# Designing a minibinder against RadC

The target is the DNA repair protein RadC from Pseudomonas.

Target sequence: MNLSPSRISCTWPHVLARKRFCRGLPFTGISDVFVYLQTLIADYEYKVFSMIFLDSRHRSIAYRRLFTGTIDQVTVPPREIIKAALEHNAAAVILVHNHPSGDPEPSECDFGLTDELSSALNLVGIRTLDHIIVATEGCVSLAERGYFKSLSTG

Starting binder: MEQRFTITENGYRADVTLDPDPNGIRVTIDETFDEDGDEDDPEAREFIRLVRAIAALDAFLLLRQLRQ

Here is the predicted structure of the unmutated complex.
């Protein structure tokens, strides 16, 4: 079963060079993802908040850098998060942001933001699967830390 | 059970294949670039980083679904 066809967003000159990448070992866990997220946003000197939008089968639909802030602050309005998720017809999302300090440890503000956004998205039928904090020293997955497991039925 | 999808951004295209095997998910990416640009172009390198991050995440999510 294939993903929906990707969108064509602009016109290109037509002639393309091809290159093939194959990772030598298969992906086995979330830690295999962390290095790639670090290459993507860890080096920003300011906070960047991004989202990955997923379909009902948890396949990526889009990645968007939505907000930028200062070295230690970024404002993430729930209204804009919901608009973006609905525009992509997302069934689920993953929240991602960097810590310019290099320390990926979650702050109280990070937990509060996670609660606020996941609750808002849940009201419109969109699940938040994880919040990944990315920094040069490493990454933290809140789901791996059990943050979202407390929502399971006991 | 092989999954395939395409990522496009700013004139770049990549075709991704996620192939389950007993030890995890193998990822193959076929990247195409504008002939006037190449992988040394900063915009192309940013695209490659994005594609690899997305492919890795989708591989992990697929793996998790298969092992539930």
């Amino acid at each position: 079963m294939n993903l929906s066809p990707s969108r064509i967003s602009c016109t290109w000159p037509h002639v393309l060079a091809r290159k093939r990448f194959c990772r030598g070992l298969p992906f086995t866990g979330i830690s295999d993802v962390f290095v790639y997220l670090q290459t993507l946003i860890a080096d920003y000197e300011y906070k960047v908040f991004s989202m990955i939008f997923l379909d009902s089968r948890h396949r990526s639909i889009a990645y968007r850098r939505l907000f930028t802030g200062t070295i230690d602050q970024v404002t993430v309005p729930p209204r804009e998060i919901i608009k973006a998720a609905l525009e992509h017809n997302a069934a689920a999302v993953i929240l991602v942001h960097n810590h310019p300090s290099g320390d990926p440890e979650p702050s109280e503000c990070d937990f509060g933001l996670t609660d606020e956004l996941s609750s808002a998205l849940n009201l419109v039928g969109i699940r938040t699967l994880d919040h990944i904090i990315v920094a040069t020293e490493g990454c933290v997955s809140l789901a791996e830390r059990g943050y979202f497991k407390s929502l399971s039925t006991g | 059970m092989e999954q395939r999808f395409t990522i496009t951004e700013n004139g770049y295209r990549a075709d991704v294949t996620l192939d389950p095997d007993p030890n995890g998910i193998r990822v193959t990416i076929d990247e195409t670039f504008d002939e006037d640009g190449d992988e040394d172009d900063p915009e192309a390198r940013e695209f490659i980083r994005l594609v690899r991050a997305i492919a890795a995440l989708d591989a992990f999510l697929l793996l998790r679904q298969l092992r539930q």

All structures and binding effects described here are predicted by computation, and none has been measured.

## Round 1

What happens with D34M in a binder loop and Q65D near the end of its helix? The modelled interaction gets weaker, and the starting design remains the incumbent, our best so far.

D34 only grazes the target, whereas M34 rests against target V15 and A17, and the pose shifts. Meanwhile, D65 loses the hydrogen bond that Q65 makes to the backbone of target R57. That loss may outweigh the new packing, though the mutations are not tested separately.

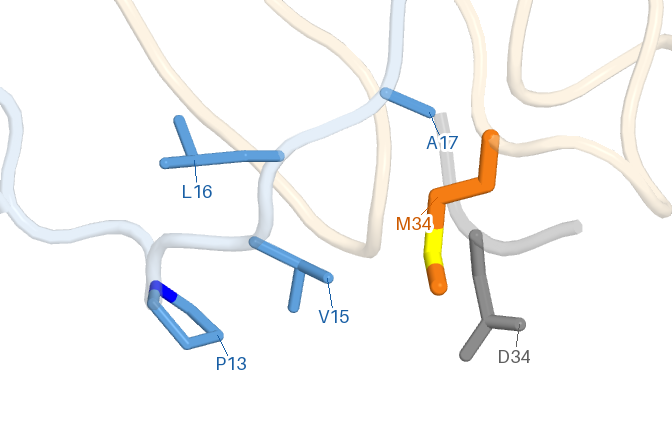
D34M beside target P13, V15, L16 and A17, with the old side chain gray, the new one orange and target residues blue. These views use one predicted model apiece and draw its polar contacts as dashes; the text counts only contacts that most of the models share.

## Round 2

How about F33Y in the loop and R64H in the helix? The modelled interaction is essentially unchanged, so the incumbent stays.

Y33 keeps the backbone hydrogen bond to target A17 and adds packing against A17 and K19. H64 reaches target L151, where arginine has no steady partner. Extra contacts do not automatically improve a design.

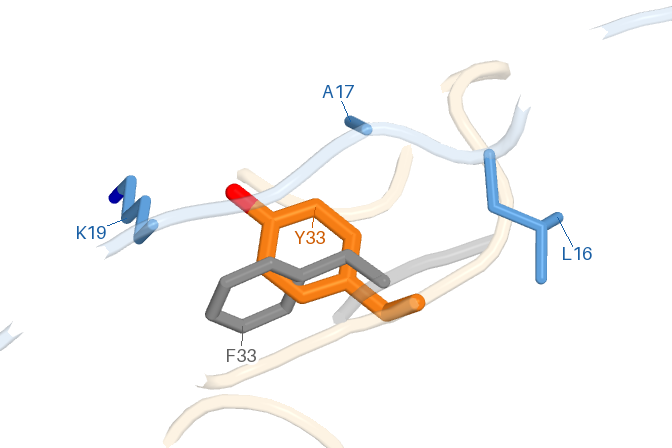
F33Y with target L16, A17 and K19.

## Round 3

Suppose the binder's third strand takes E31F and its helix takes D58S: what follows? The modelled interaction becomes much weaker, and both mutations are dropped.

In the incumbent, E31 pairs its backbone with target K19, while D58 hydrogen-bonds to the backbone and side chain of target S60. The variant cannot be placed reliably, so disruption of these polar contacts is only a possible explanation.

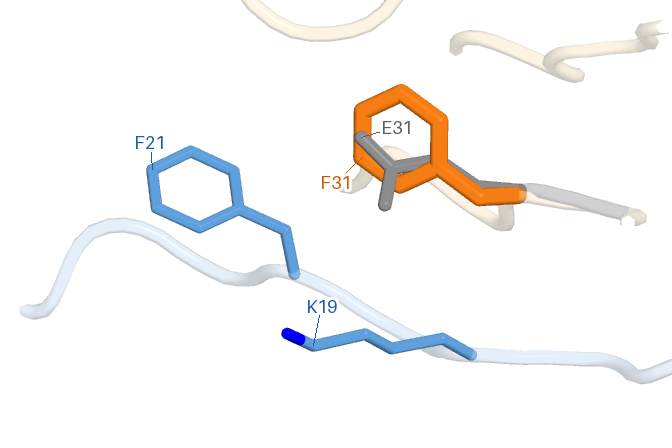
E31F laid onto the earlier design's pose, near target K19 and F21.

## Round 4

What do I25L and V27A, both in the third strand, do? They weaken the modelled interaction and are not kept.

L25 preserves the backbone hydrogen bond to target F27, and binder A27 still touches that same residue. Alanine offers less nonpolar surface to an aromatic ring than valine does, which may matter, but the contacts show no clear cause.

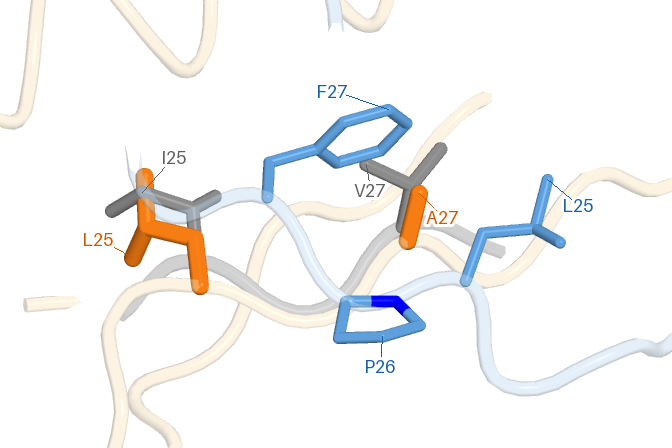
V27A and I25L alongside target L25, P26 and F27.

## Round 5

Where does T8M in the first strand, with A56I in the helix, take us? To a much weaker modelled interaction, leaving the incumbent in place.

T8 has no lasting contact with the target, but A56 nestles among target F27, V33 and Y36. A bulkier, branched isoleucine may not fit there, although the variant yields no dependable pose in which to check.

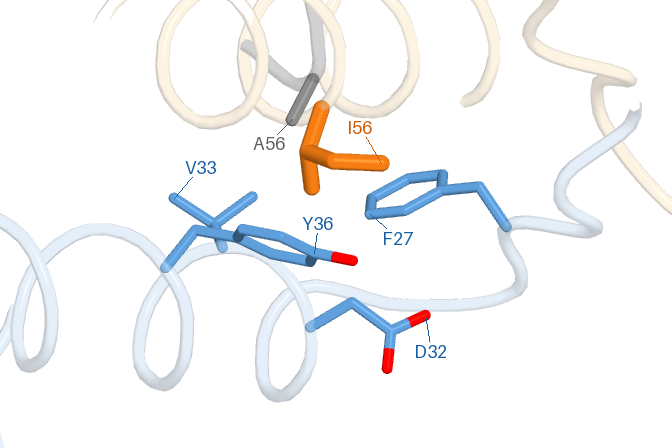
A56I among target F27, D32, V33 and Y36.

## Round 6

What if D58S comes with T28L in the third strand? The modelled interaction weakens, and the pair is set aside.

L28 lies against target R20 and C22, as threonine does. S58 still hydrogen-bonds to the side chain of target S60, but loses aspartate's packing and its bond to the backbone there. A new salt bridge from binder R64 to target E144 apparently does not compensate.

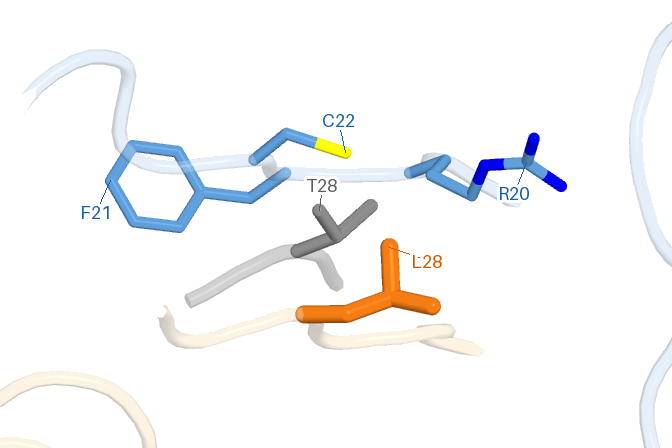
T28L next to target R20, F21 and C22.

## Round 7

How does the binder respond to N10D in a loop and L57Y in the helix? Its modelled interaction is far weaker, so neither mutation survives.

N10 makes no steady target contact, while L57 occupies a hydrophobic patch formed by target V33, I52 and I94. Tyrosine's larger ring and polar hydroxyl plausibly suit this patch poorly, but no trustworthy pose emerges to confirm it.

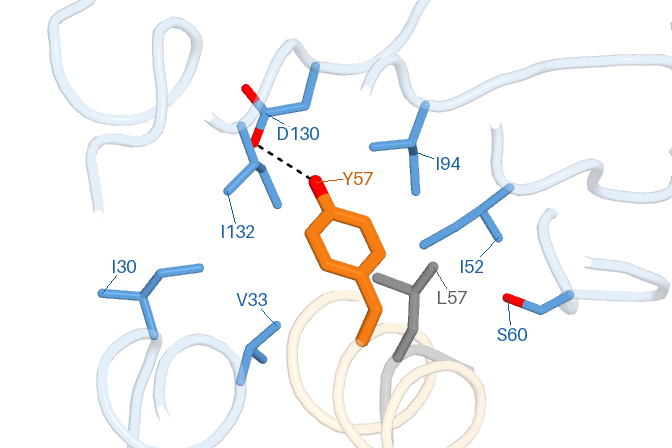
L57Y with surrounding target residues, including V33, I52, I94 and I132.

## Round 8

What would you expect from F33I in the loop and R49H in the helix? The modelled interaction weakens sharply, and we keep the starting design.

There, F33 makes a backbone hydrogen bond with target A17, and R49 leans on target T39. Isoleucine branches close to the backbone, and histidine has less reach than arginine. Either could matter, but with the variant's placement uncertain, the cause stays open.

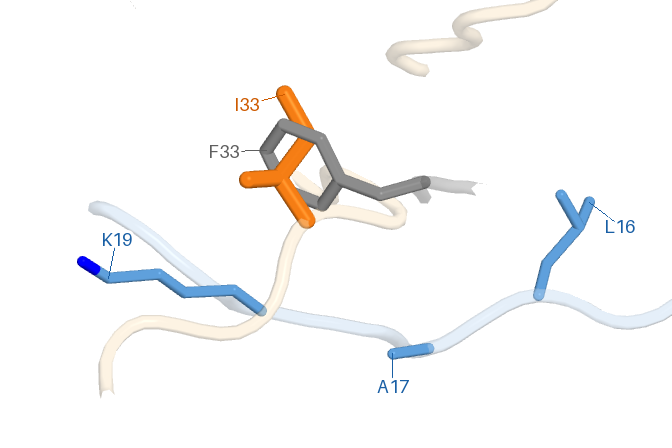
F33I laid onto the earlier design's pose, beside target L16, A17 and K19.

## Round 9

And D19R in the second strand, together with R52N in the helix? The modelled interaction gets much stronger, and this variant becomes the incumbent.

Binder position 19 has no steady target contact before or after. R52 lies against target F21 and Y36, but holds its positive charge near target K19. Neutral N52 removes that repulsion, hydrogen-bonds to target R23 and packs against target L25 and Y36. This makes R52N the likelier contributor, though it is not isolated.

The pose also shifts, changing the strand pairing. Binder I25 gives up its backbone bond to target F27, and binder V27, I29 and E31 now pair with target L25, R23 and F21, respectively.

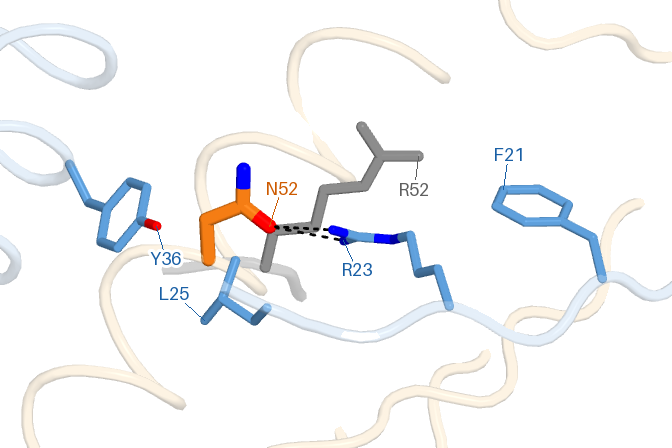
R52N with target F21, R23, L25 and Y36.

## Round 10

On this incumbent, what comes of D38E in the loop plus D58S? A much weaker modelled interaction, so both are discarded.

D38 only brushes target K19, and E38 finds no steady partner. Serine at binder position 58 again loses the bond to the backbone of target S60. The pose shifts too, separating binder V27 from target L25. Aspartate's carboxylate may anchor the helix in a way that a hydroxyl cannot.

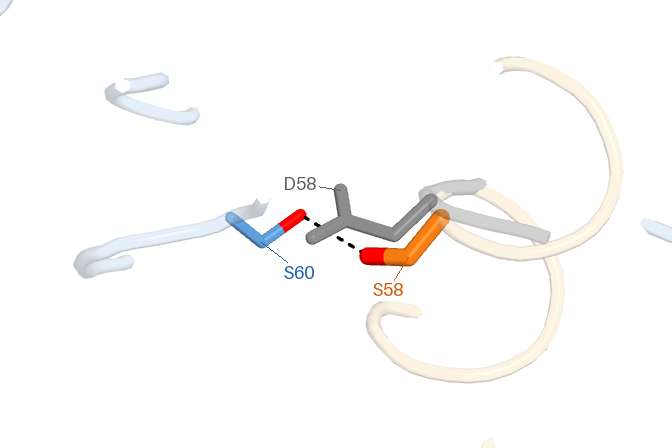
D58S at target S60, with the old binder laid onto the new pose.

## Round 11

How do I29L in the third strand and A56H in the helix fare? The modelled interaction is greatly weakened, and the incumbent holds.

I29 pairs with target R23 and touches target L25, whereas L29 rests on target F21 without that backbone bond. H56 keeps target Y36 but trades V33 for F27, and the shifted pose loses neighbouring strand bonds. Together with A56I, this suggests that binder position 56 has little spare room.

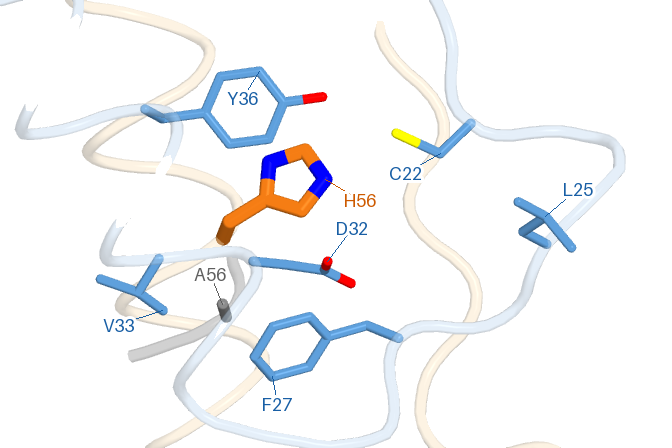
A56H amid target C22, L25, F27, D32, V33 and Y36.

## Round 12

What is the effect of E31K in the third strand and L57M in the helix? The modelled interaction comes out weaker, and neither is carried forward.

Methionine reaches the same target residues as leucine: V33, I52 and I94. K31, however, loses glutamate's salt bridge to target R23 and backbone bond to target F21, touching target L16 in a shifted pose. Reversing the charge beside an arginine is the likelier problem.

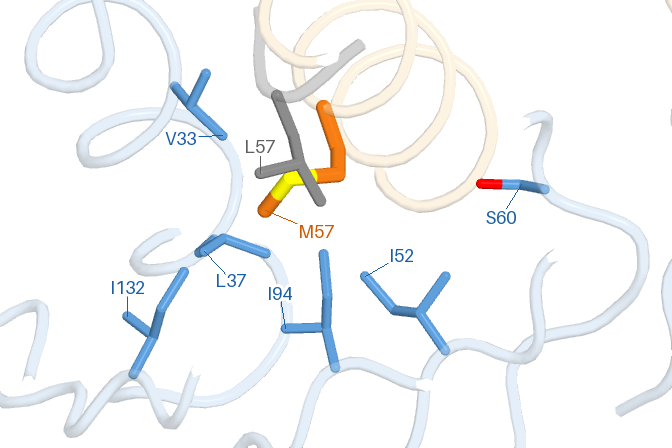
L57M with nearby target residues, including V33, L37, I52 and I94.

## Round 13

What about V27G in the third strand with D58L in the helix? This pair makes the modelled interaction much weaker and is rejected.

G27 retains the backbone bond to target L25 but has no side chain to pack against it. L58 touches target I61 and gives up the hydrogen bonds to target S60. As the pose shifts, binder F5 and T6 gain contacts around target R59, apparently too little to replace what is lost.

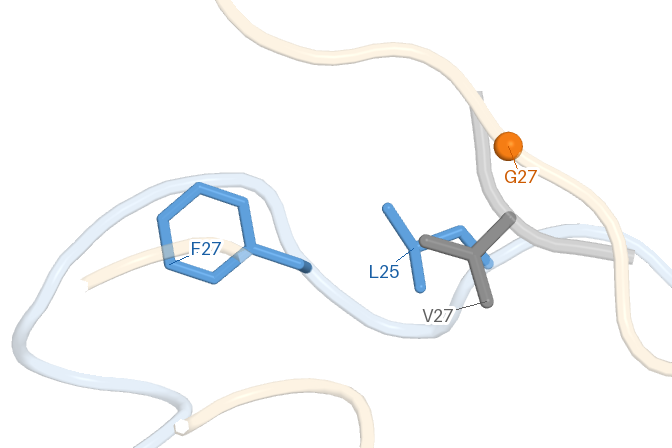
V27G beside target L25 and F27.

## Round 14

What follows from I25V in the third strand and E35D in the loop, each a carbon shorter? The modelled interaction loses strength, so the incumbent is unchanged.

I25 packs against target F27, which V25 scarcely reaches. D35 keeps glutamate's backbone bond and packing with target A17, but neighbouring binder D34 loses its salt bridge to target R18. Either loss might contribute.

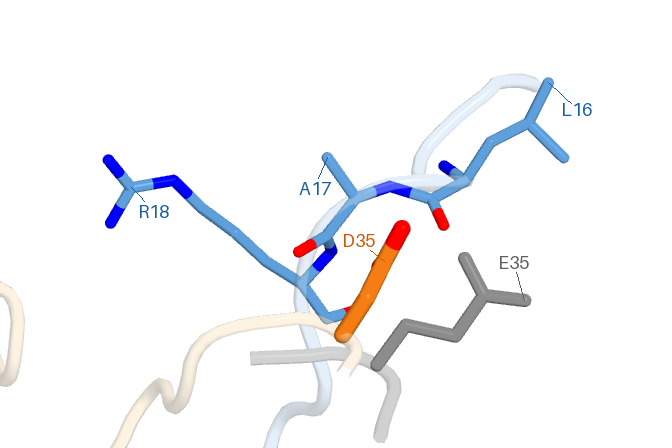
E35D near target L16, A17 and R18.

## Round 15

Which way do D34P in the loop and R49K in the helix move the design? Toward a stronger modelled interaction, and both mutations join the incumbent.

K49 keeps arginine's contact with target T39 and adds target L40, while binder V27 gains packing against target F27. P34 gives up the salt bridge to target R18, and binder E35 loses its backbone bond to target A17. Better packing or a stiffer loop may outweigh those losses, but neither mutation can take the credit alone.

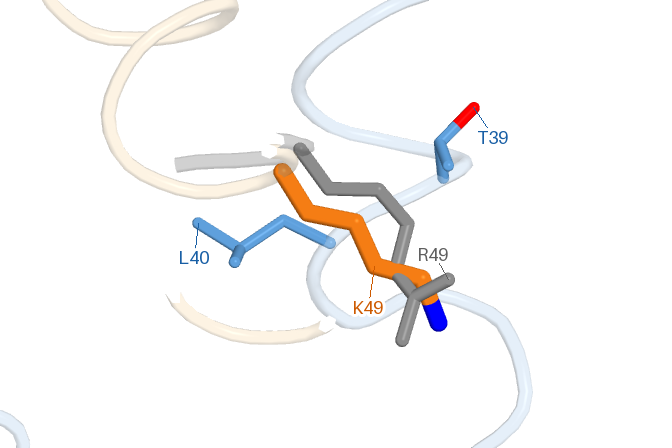
R49K against target T39 and L40.

## Round 16

What happens when the loop takes E35L and the helix takes F60V? The modelled interaction turns far weaker, and we retain the incumbent.

Binder position 35 only skims the target in either form. F60 lies against target F27 and I30, while the smaller valine loses I30 and meets target G29 and V33. The pose shifts, and binder I25 and V27 lose contacts, suggesting that the aromatic ring helps keep both helix and strand seated.

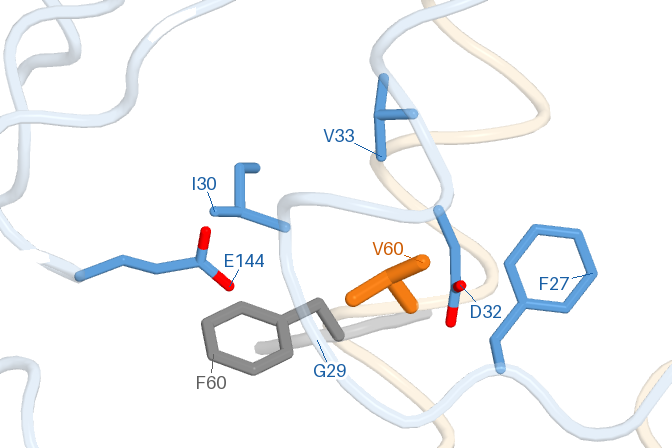
F60V with nearby target residues, including F27, G29, I30 and V33.

## Round 17

How does the helix take N52P and I54L together? The modelled interaction gets much weaker, and neither mutation is adopted.

In the incumbent, N52 hydrogen-bonds to target R23, and I54 sits against target I52 and Y63. Proline lacks asparagine's side-chain amide and tends to disrupt helices, making it the natural suspect. Without a reliable pose, however, a role for leucine cannot be excluded.

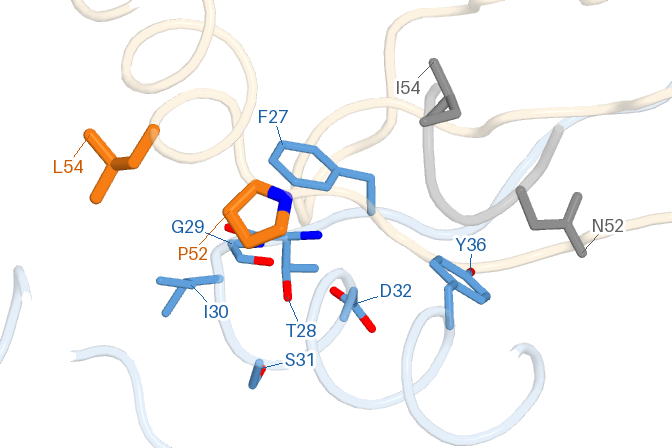
I54L and N52P laid onto the earlier design's pose, with target residues including F27, I30, D32 and Y36.

## What does RadC want from a binder?

The best design overall carries D19R, D34P, R49K and R52N. Its modelled interaction is much stronger than that of the starting design, and its interface is predicted with confidence.

Final binder: MEQRFTITENGYRADVTLRPDPNGIRVTIDETFPEDGDEDDPEAREFIKLVNAIAALDAFLLLRQLRQ

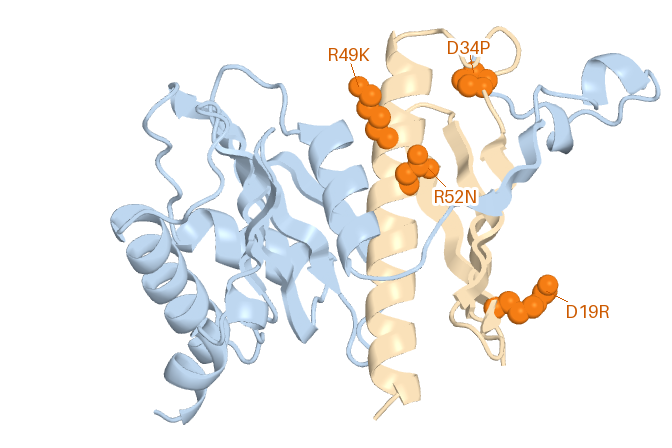
The final complex, with the target pale blue, the binder pale orange and side chains that differ from the start as orange spheres.

The predictions favor a binder strand whose V27, I29, E31 and adjoining F33 pair with the backbone of target L25, R23, F21 and K19. They favor substantial hydrophobic side chains at binder positions 25, 27 and 29, covering target L25 and F27, and acidic E31 and D38 facing target R23 and K19.

Along the binder helix, the favored pattern is a small A56 against target V33 and Y36, aliphatic I54 and L57 on the patch around target I52, and aromatic F60 against target F27 and I30. Polar binder residues flank this core: K49 lies along target T39 and L40, neutral N52 bonds to target R23, D58 to target S60, and Q65 to the backbone of target R57.

The predictions disfavor positive charge at binder positions 31 and 52, proline at 52, extra bulk at 56, tyrosine at 57, smaller side chains at 25, 27 or 60, and replacing the aspartate at 58. Because every round changes a pair of residues, these preferences for single positions remain inferences.